Designing a minibinder against a Bdellovibrio MoaD/ThiS family protein

Target sequence: MKIDIKLFGQAKDYFPTSHFQIMSEKESLTVAEIKMKLISQALQPEKSRALIEDSALATEVRVLQNHEQITSGGVIFVLPPVCGG

Starting binder, 93 residues: QKKLTAKQKKIKQALEVFRMLAVMAFGDDDEEDLVEVFKYLIKAKSLQKFLKKNFSKEEIKEVLKKVSKAPSKEEKFEIVQKFIEELKAKLEQ

Computed backbone of the complex, before any changes:
Amino acid sequence: MKIDIKLFGQAKDYFPTSHFQIMSEKESLTVAEIKMKLISQALQPEKSRALIEDSALATEVRVLQNHEQITSGGVIFVLPPVCGG
Amino acid sequence: QKKLTAKQKKIKQALEVFRMLAVMAFGDDDEEDLVEVFKYLIKAKSLQKFLKKNFSKEEIKEVLKKVSKAPSKEEKFEIVQKFIEELKAKLEQ
Repeated sequence: MKIDIKLFGQAKDYFPTSHFQIMSEKESLTVAEIKMKLISQALQPEKSRALIEDSALATEVRVLQNHEQITSGGVIFVLPPVCGG
Repeated sequence: QKKLTAKQKKIKQALEVFRMLAVMAFGDDDEEDLVEVFKYLIKAKSLQKFLKKNFSKEEIKEVLKKVSKAPSKEEKFEIVQKFIEELKAKLEQ
């Protein structure tokens, strides 16, 4: 499946662009798996991990809970902790 | 209190996502993020029928132009937020 990533806030600091695609041969991906792929592709994976793990992931219809999966490609918005986070 | 259909609940949830995205984009140094949020909103599959019911393509293009041409991040944000609030109001009619 193909996932379009759109980054906001501090998440942008760890990637060369704020919009890019990630690919997976899996039929479904959990929130944790998507975050692992994001961390692996970050400019400084070790430094990005805390921020990405603390970020919320959203589709166009809702914020995903940690246990949730996606079964089709589309846009995933990466929402880092706001100000006080 | 009126029960919302599953479709209406999905629309309400989507509008809340875009409200949060606009707030996040307003906090960014890149004012073009607000234009991108609006583009994502008007292209969202979950919102297509609802948007078409309430606005013509020309009306949507006009709002996009206003967001793009707005001279400041604050003005872009105001336009995007007013549009989302109008959609929320139409959902509750």

The site on this MoaD/ThiS family protein centres on strand residues Phe8, Phe77 and Leu79. Around them lie Lys6, a stretch from Gly9 to Lys12, and a loop from Thr59 to Val63. The binder meets this surface with its first two helices and adjoining loops.

All structures and binding effects here are computed and would need confirming by experiment. Each variant makes one swap in the reference, the best design so far, which is initially the starting binder.

We begin with arginine in place of Asp33, a residue of the binder's second helix that forms salt bridges with target Lys6 and Lys12. The swap is predicted to be deleterious. Arginine touches target Phe8 and hydrogen-bonds to Ser18 and the Leu7 backbone, but these gains probably cannot offset losing the bridges and putting positive charge beside Lys12.

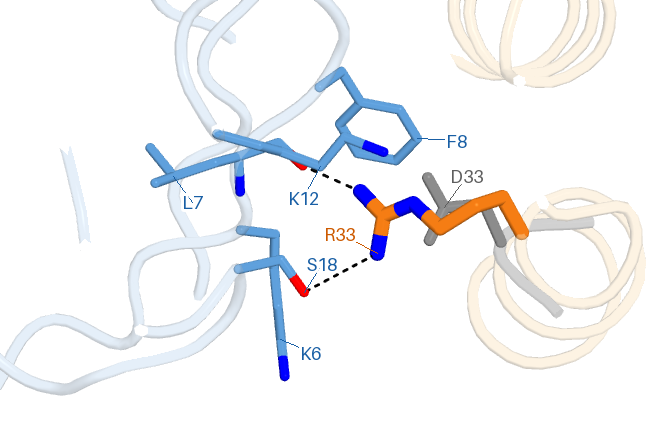
Arginine in place of Asp33 near target Lys6, Phe8 and Lys12, with the old side chain gray, the new one orange and target residues blue. These views use one predicted model apiece and draw its polar contacts as dashes; the description keeps to bonds found in a majority of the models.

Next, valine goes in place of Phe18, which rests against target Glu60 from the first helix. This variant is expected to be a much weaker binder. Valine makes no lasting target contact, and binder Ala44 also loses Glu60, suggesting that the large ring supports the surrounding interface.

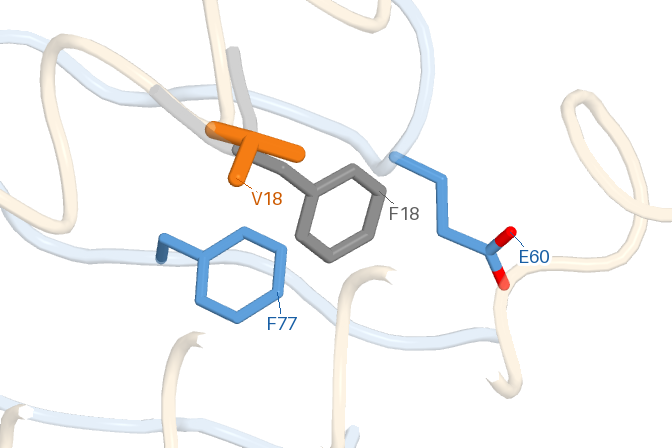
Valine in place of Phe18, with target Glu60 and Phe77.

Binder Ala14, in the first helix, lies against target Val61. Serine in its place is predicted to be beneficial, and this variant becomes the reference. Ser14 hydrogen-bonds to the target's Glu60 backbone, and its own backbone bonds to that of Val61. A small hydroxyl seems well suited to the loop's exposed polar groups.

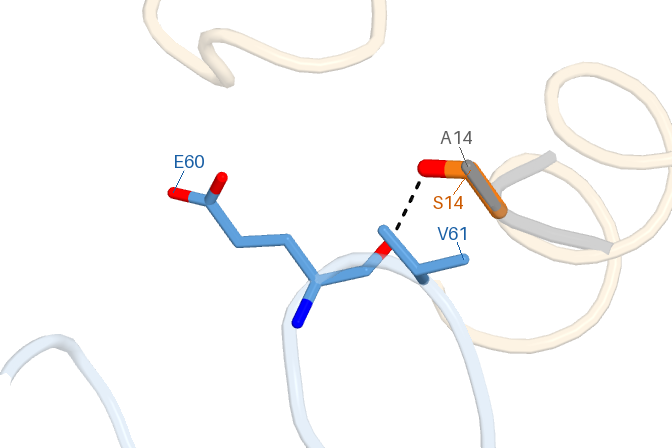
Serine in place of Ala14, with target Glu60 and Val61.

In the second helix, Tyr40 spans target Lys6, Val75 and Phe77. With leucine in its place, a weaker binder is expected. Leucine misses Val75, and binder Asp33 loses its bridge to Lys6. The broader aromatic ring probably covers these strands better.

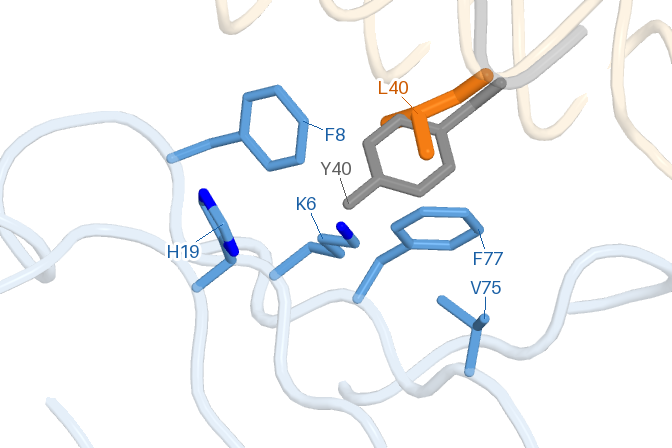
Leucine in place of Tyr40, with target Lys6, Val75 and Phe77.

Now consider tryptophan in place of Asp30, a binder loop residue that only grazes target Lys12. The swap is predicted to be advantageous and joins Ser14 in the reference. Tryptophan lies across target Gly9, Gln10 and Lys12, and binder Phe18 now meets Phe77. The added buried surface apparently outweighs the losses, which include the bridge from binder Asp28 to Lys12.

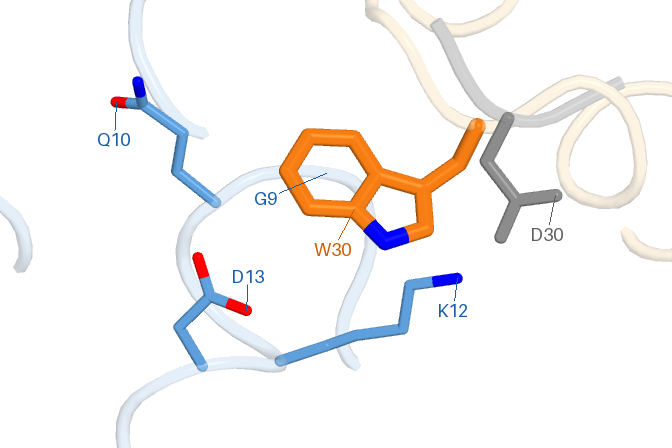
Tryptophan in place of Asp30, with the old binder overlaid on the new pose, beside target Gly9, Gln10 and Lys12.

Lys61, in the binder's fourth helix, has no persistent contact with the target. Glutamine in its place is predicted to be strongly deleterious. It makes no such contact either, so the interface does not explain the result.

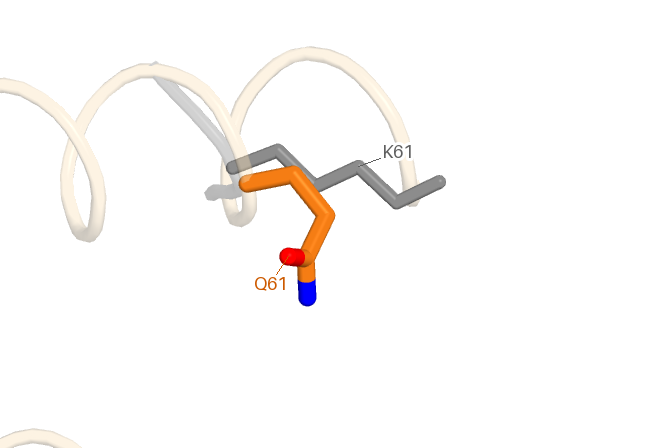
Glutamine in place of Lys61, with no target residue near enough to draw.

Met24, in the first helix, contacts target Phe8 and Leu79. Putting isoleucine in its place is predicted to be damaging. Isoleucine keeps both and adds Pro80, but binder Trp30 loses Gly9 and Gln10. The stiffer, branched side chain may shift how the binder sits.

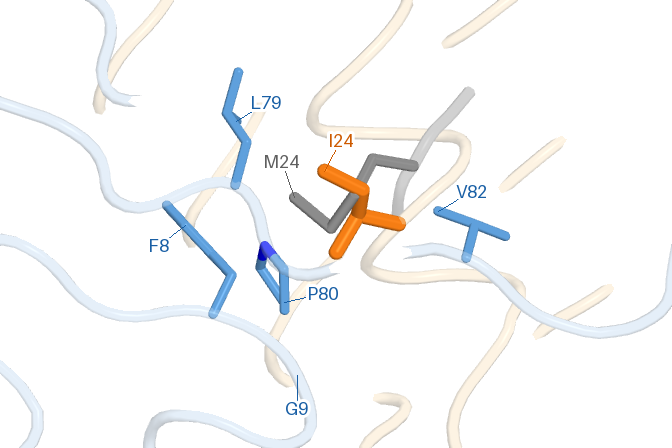
Isoleucine in place of Met24, with target Phe8, Leu79 and Pro80.

One turn earlier, glutamine goes in place of Met20, which leans on target Val63. A much weaker binder is expected. Glutamine scarcely reaches Val63, and its polar amide is probably a poor partner for that nonpolar side chain.

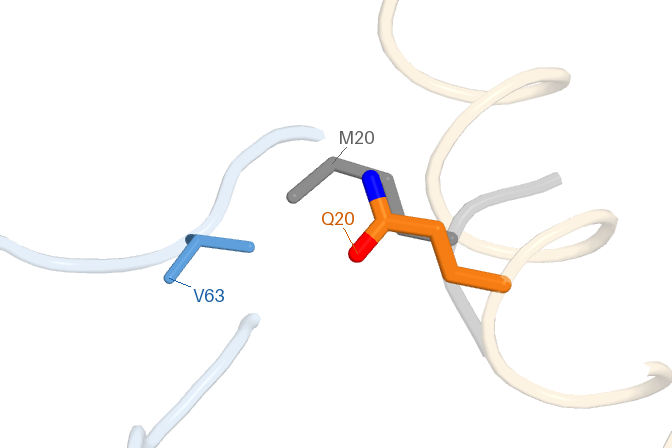
Glutamine in place of Met20, with target Val63.

Neighbouring Leu21 nestles among target Phe8, Phe77 and Leu79. Alanine in its place is predicted to be highly damaging. Only the Phe8 contact remains at this position, so the short side chain likely leaves the hydrophobic centre underfilled.

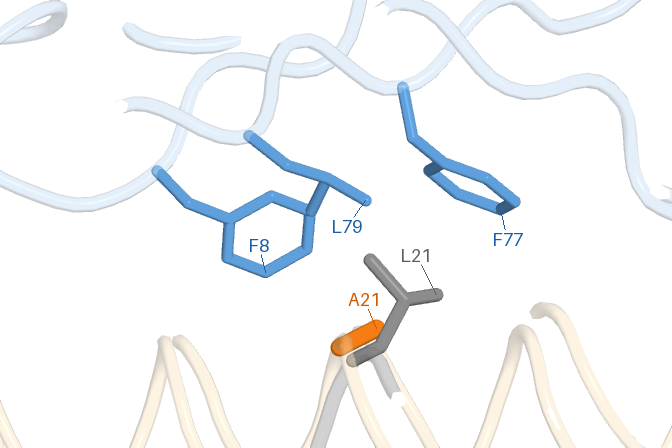
Alanine in place of Leu21, with target Phe8, Phe77 and Leu79.

Returning to binder Phe18, now against target Phe77, we put arginine in its place. The swap is predicted to be strongly deleterious. The complex cannot be modelled with confidence, so its contacts are uncertain. Taken with the valine variant, the result suggests a need for a large nonpolar side chain.

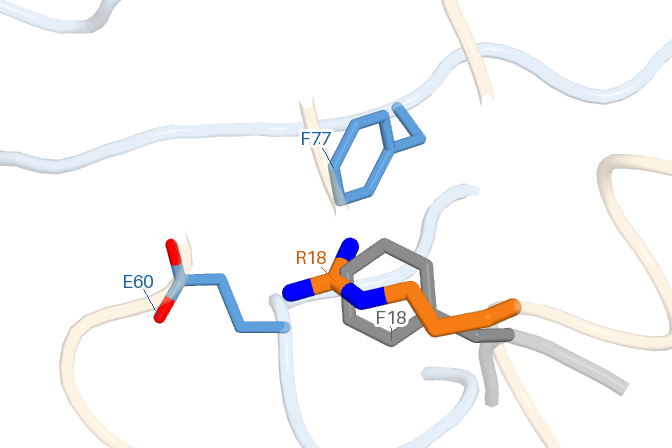
Arginine in place of Phe18, with target Glu60 and Phe77.

Early in the first helix, binder Lys10 touches target Val61. With arginine in its place, the design is expected to be a far weaker binder. Both the charge and the Val61 contact survive, leaving no evident cause.

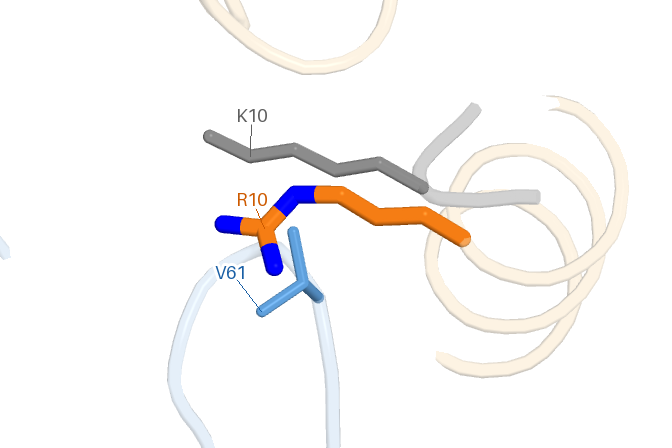
Arginine in place of Lys10, with target Val61.

In the current reference, binder Asp33 touches target Phe8, hydrogen-bonds to the Gly9 backbone and pairs with Lys12. Isoleucine in its place is predicted to be very damaging. It retains only Phe8. As with arginine, losing the carboxylate beside a target lysine is the likely cost.

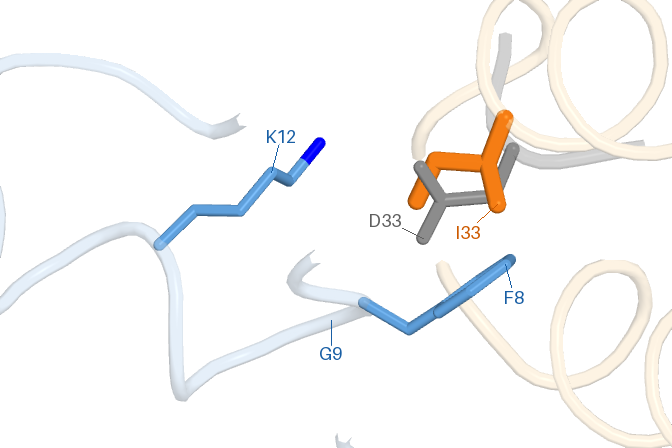
Isoleucine in place of Asp33, with target Phe8, Gly9 and Lys12.

Another variant has glutamine in place of binder Tyr40, which still covers target Lys6, Val75 and Phe77. This is predicted to be deleterious. Glutamine reaches only Phe77, while binder Leu21 and Met24 lose Phe8. Like leucine, it seems unable to match the ring's coverage.

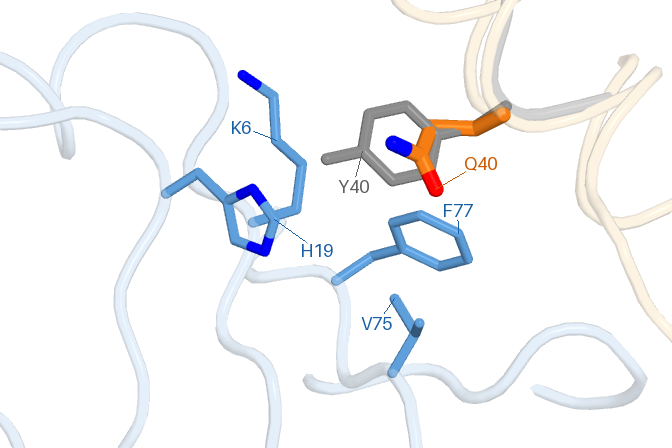
Glutamine in place of Tyr40, with target Lys6, Val75 and Phe77.

In the loop after the second helix, Ala44 sits against target Glu60. Isoleucine in its place is expected to give a much weaker binder. That contact persists, but binder Lys45 loses its backbone hydrogen bond to Glu60, perhaps because the extra bulk displaces the loop.

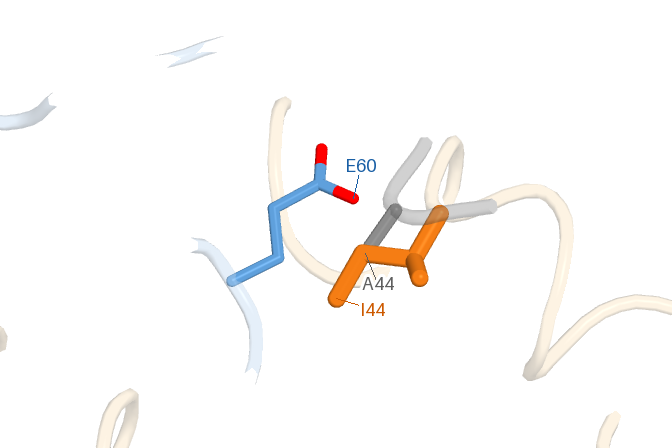
Isoleucine in place of Ala44, with target Glu60.

Gly27 ends the first helix without a stable target contact. Alanine in its place is predicted to be damaging. Alanine gains no contact, while binder Asp28 and Asp33 lose theirs with target Gly9, and Trp30 loses Gln10. Glycine may permit a backbone turn that positions these residues.

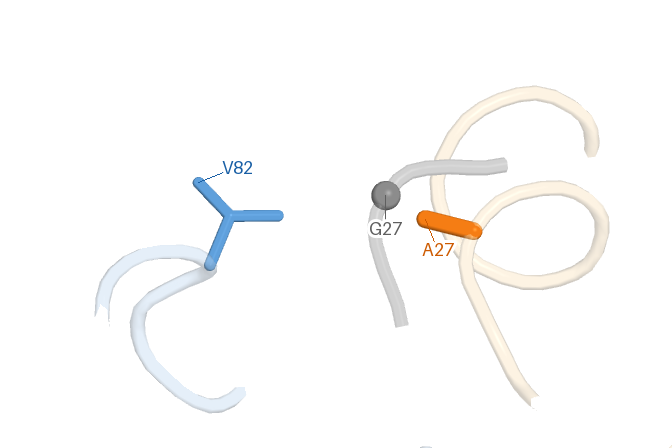
Alanine in place of Gly27, with target Val82.

Binder Val17, in the first helix, fits against target Glu60, Val61 and Arg62. For serine in its place, the predicted effect is strongly deleterious. Serine keeps Val61 and hydrogen-bonds to the Thr59 backbone but gives up the other contacts. Nonpolar packing appears to matter more here than the new bond.

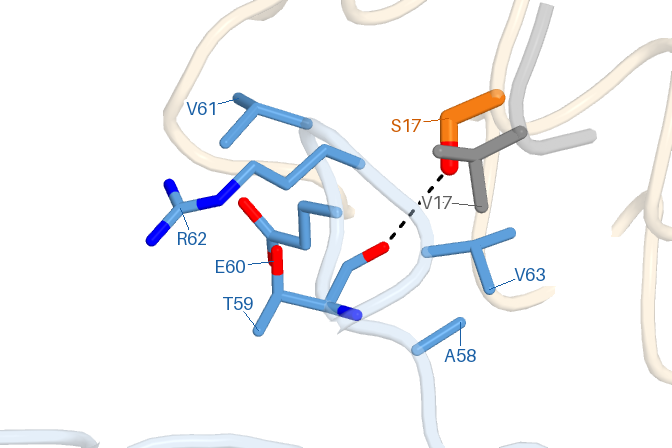
Serine in place of Val17, with the target loop from Thr59 to Val63.

Serine also goes in place of Glu36, which lies along target Lys6 from the second helix and forms a salt bridge with it. A weaker binder is expected. Serine hardly reaches the lysine. Binder Asp33 takes up a bridge to Lys6 but loses its bond to Gly9, which probably makes for incomplete compensation.

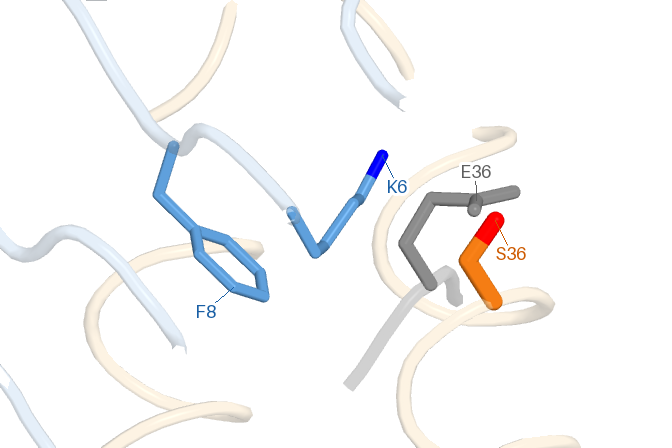
Serine in place of Glu36, with target Lys6 and Phe8.

The binder's loop residue Lys45 hydrogen-bonds to target Glu60 through its backbone. Glutamate in its place is predicted to be severely damaging. The bond remains, but binder Trp30 shifts away from Lys12 and Met24 loses Phe8. Repulsion between the new negative charge and Glu60 is a plausible cause.

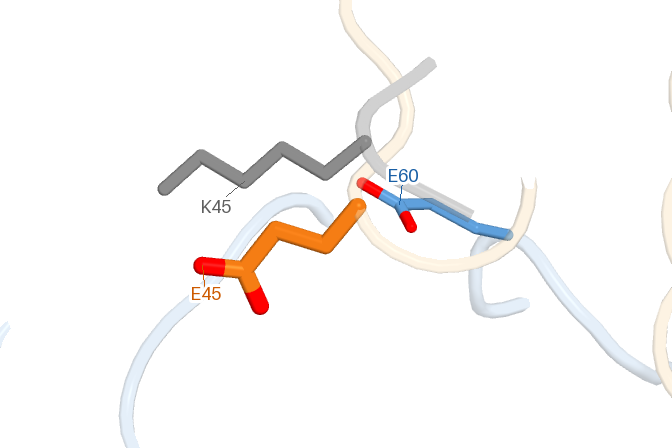
Glutamate in place of Lys45, with target Glu60.

Binder Lys10, against target Val61, is revisited with tryptophan in its place. This variant is expected to be a much weaker binder. Tryptophan, like arginine, keeps the Val61 contact, so the contacts again offer no explanation.

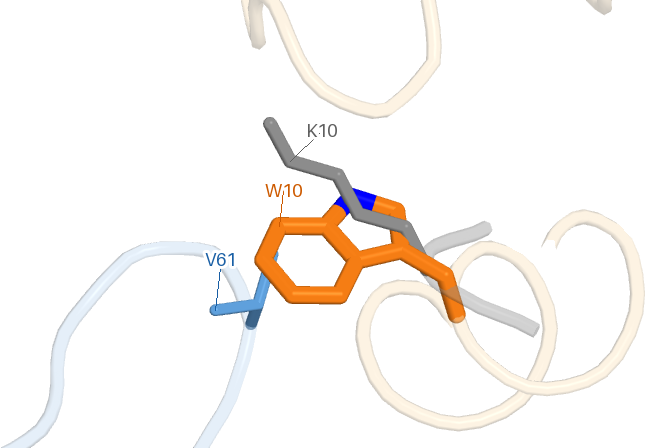
Tryptophan in place of Lys10, with target Val61.

The best design overall carries serine in place of Ala14 and tryptophan in place of Asp30. It is expected to be a stronger binder than the start, and its interface is modelled with confidence.

Final sequence: QKKLTAKQKKIKQSLEVFRMLAVMAFGDDWEEDLVEVFKYLIKAKSLQKFLKKNFSKEEIKEVLKKVSKAPSKEEKFEIVQKFIEELKAKLEQ

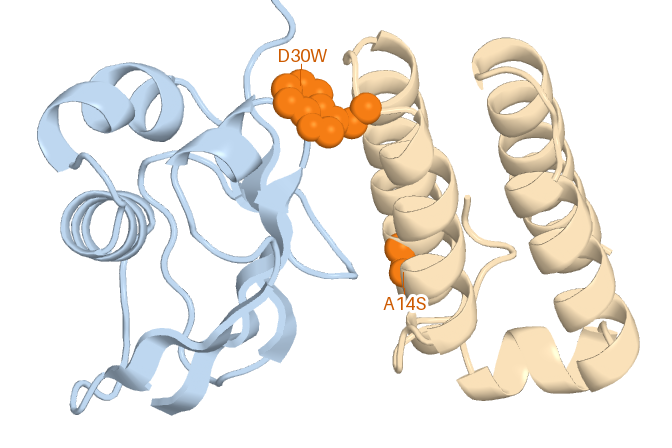
The final complex, with the target pale blue, the binder pale orange and the changed side chains as orange spheres.

For this target, the predictions favor a nonpolar centre on the binder: Phe18, Leu21 and Met24 over the target's Phe8, Phe77 and Leu79 patch, with Val17 and Met20 against its loop from Glu60 to Val63. They favor broad aromatic side chains at binder positions 30, over target Gly9 to Lys12, and 40, over Lys6, Val75 and Phe77. The preferred polar contacts come from a small hydroxyl at binder position 14, facing the Glu60 backbone, and from acids at 33 and 36, facing target Lys12 and Lys6.

The predictions argue against shrinking the central side chains or making them polar, branching at binder position 24, adding bulk at Gly27 or Ala44, and placing like charges beside target Lys12 or Glu60. They also favor keeping binder Lys10 and Lys61, though the contacts do not show why.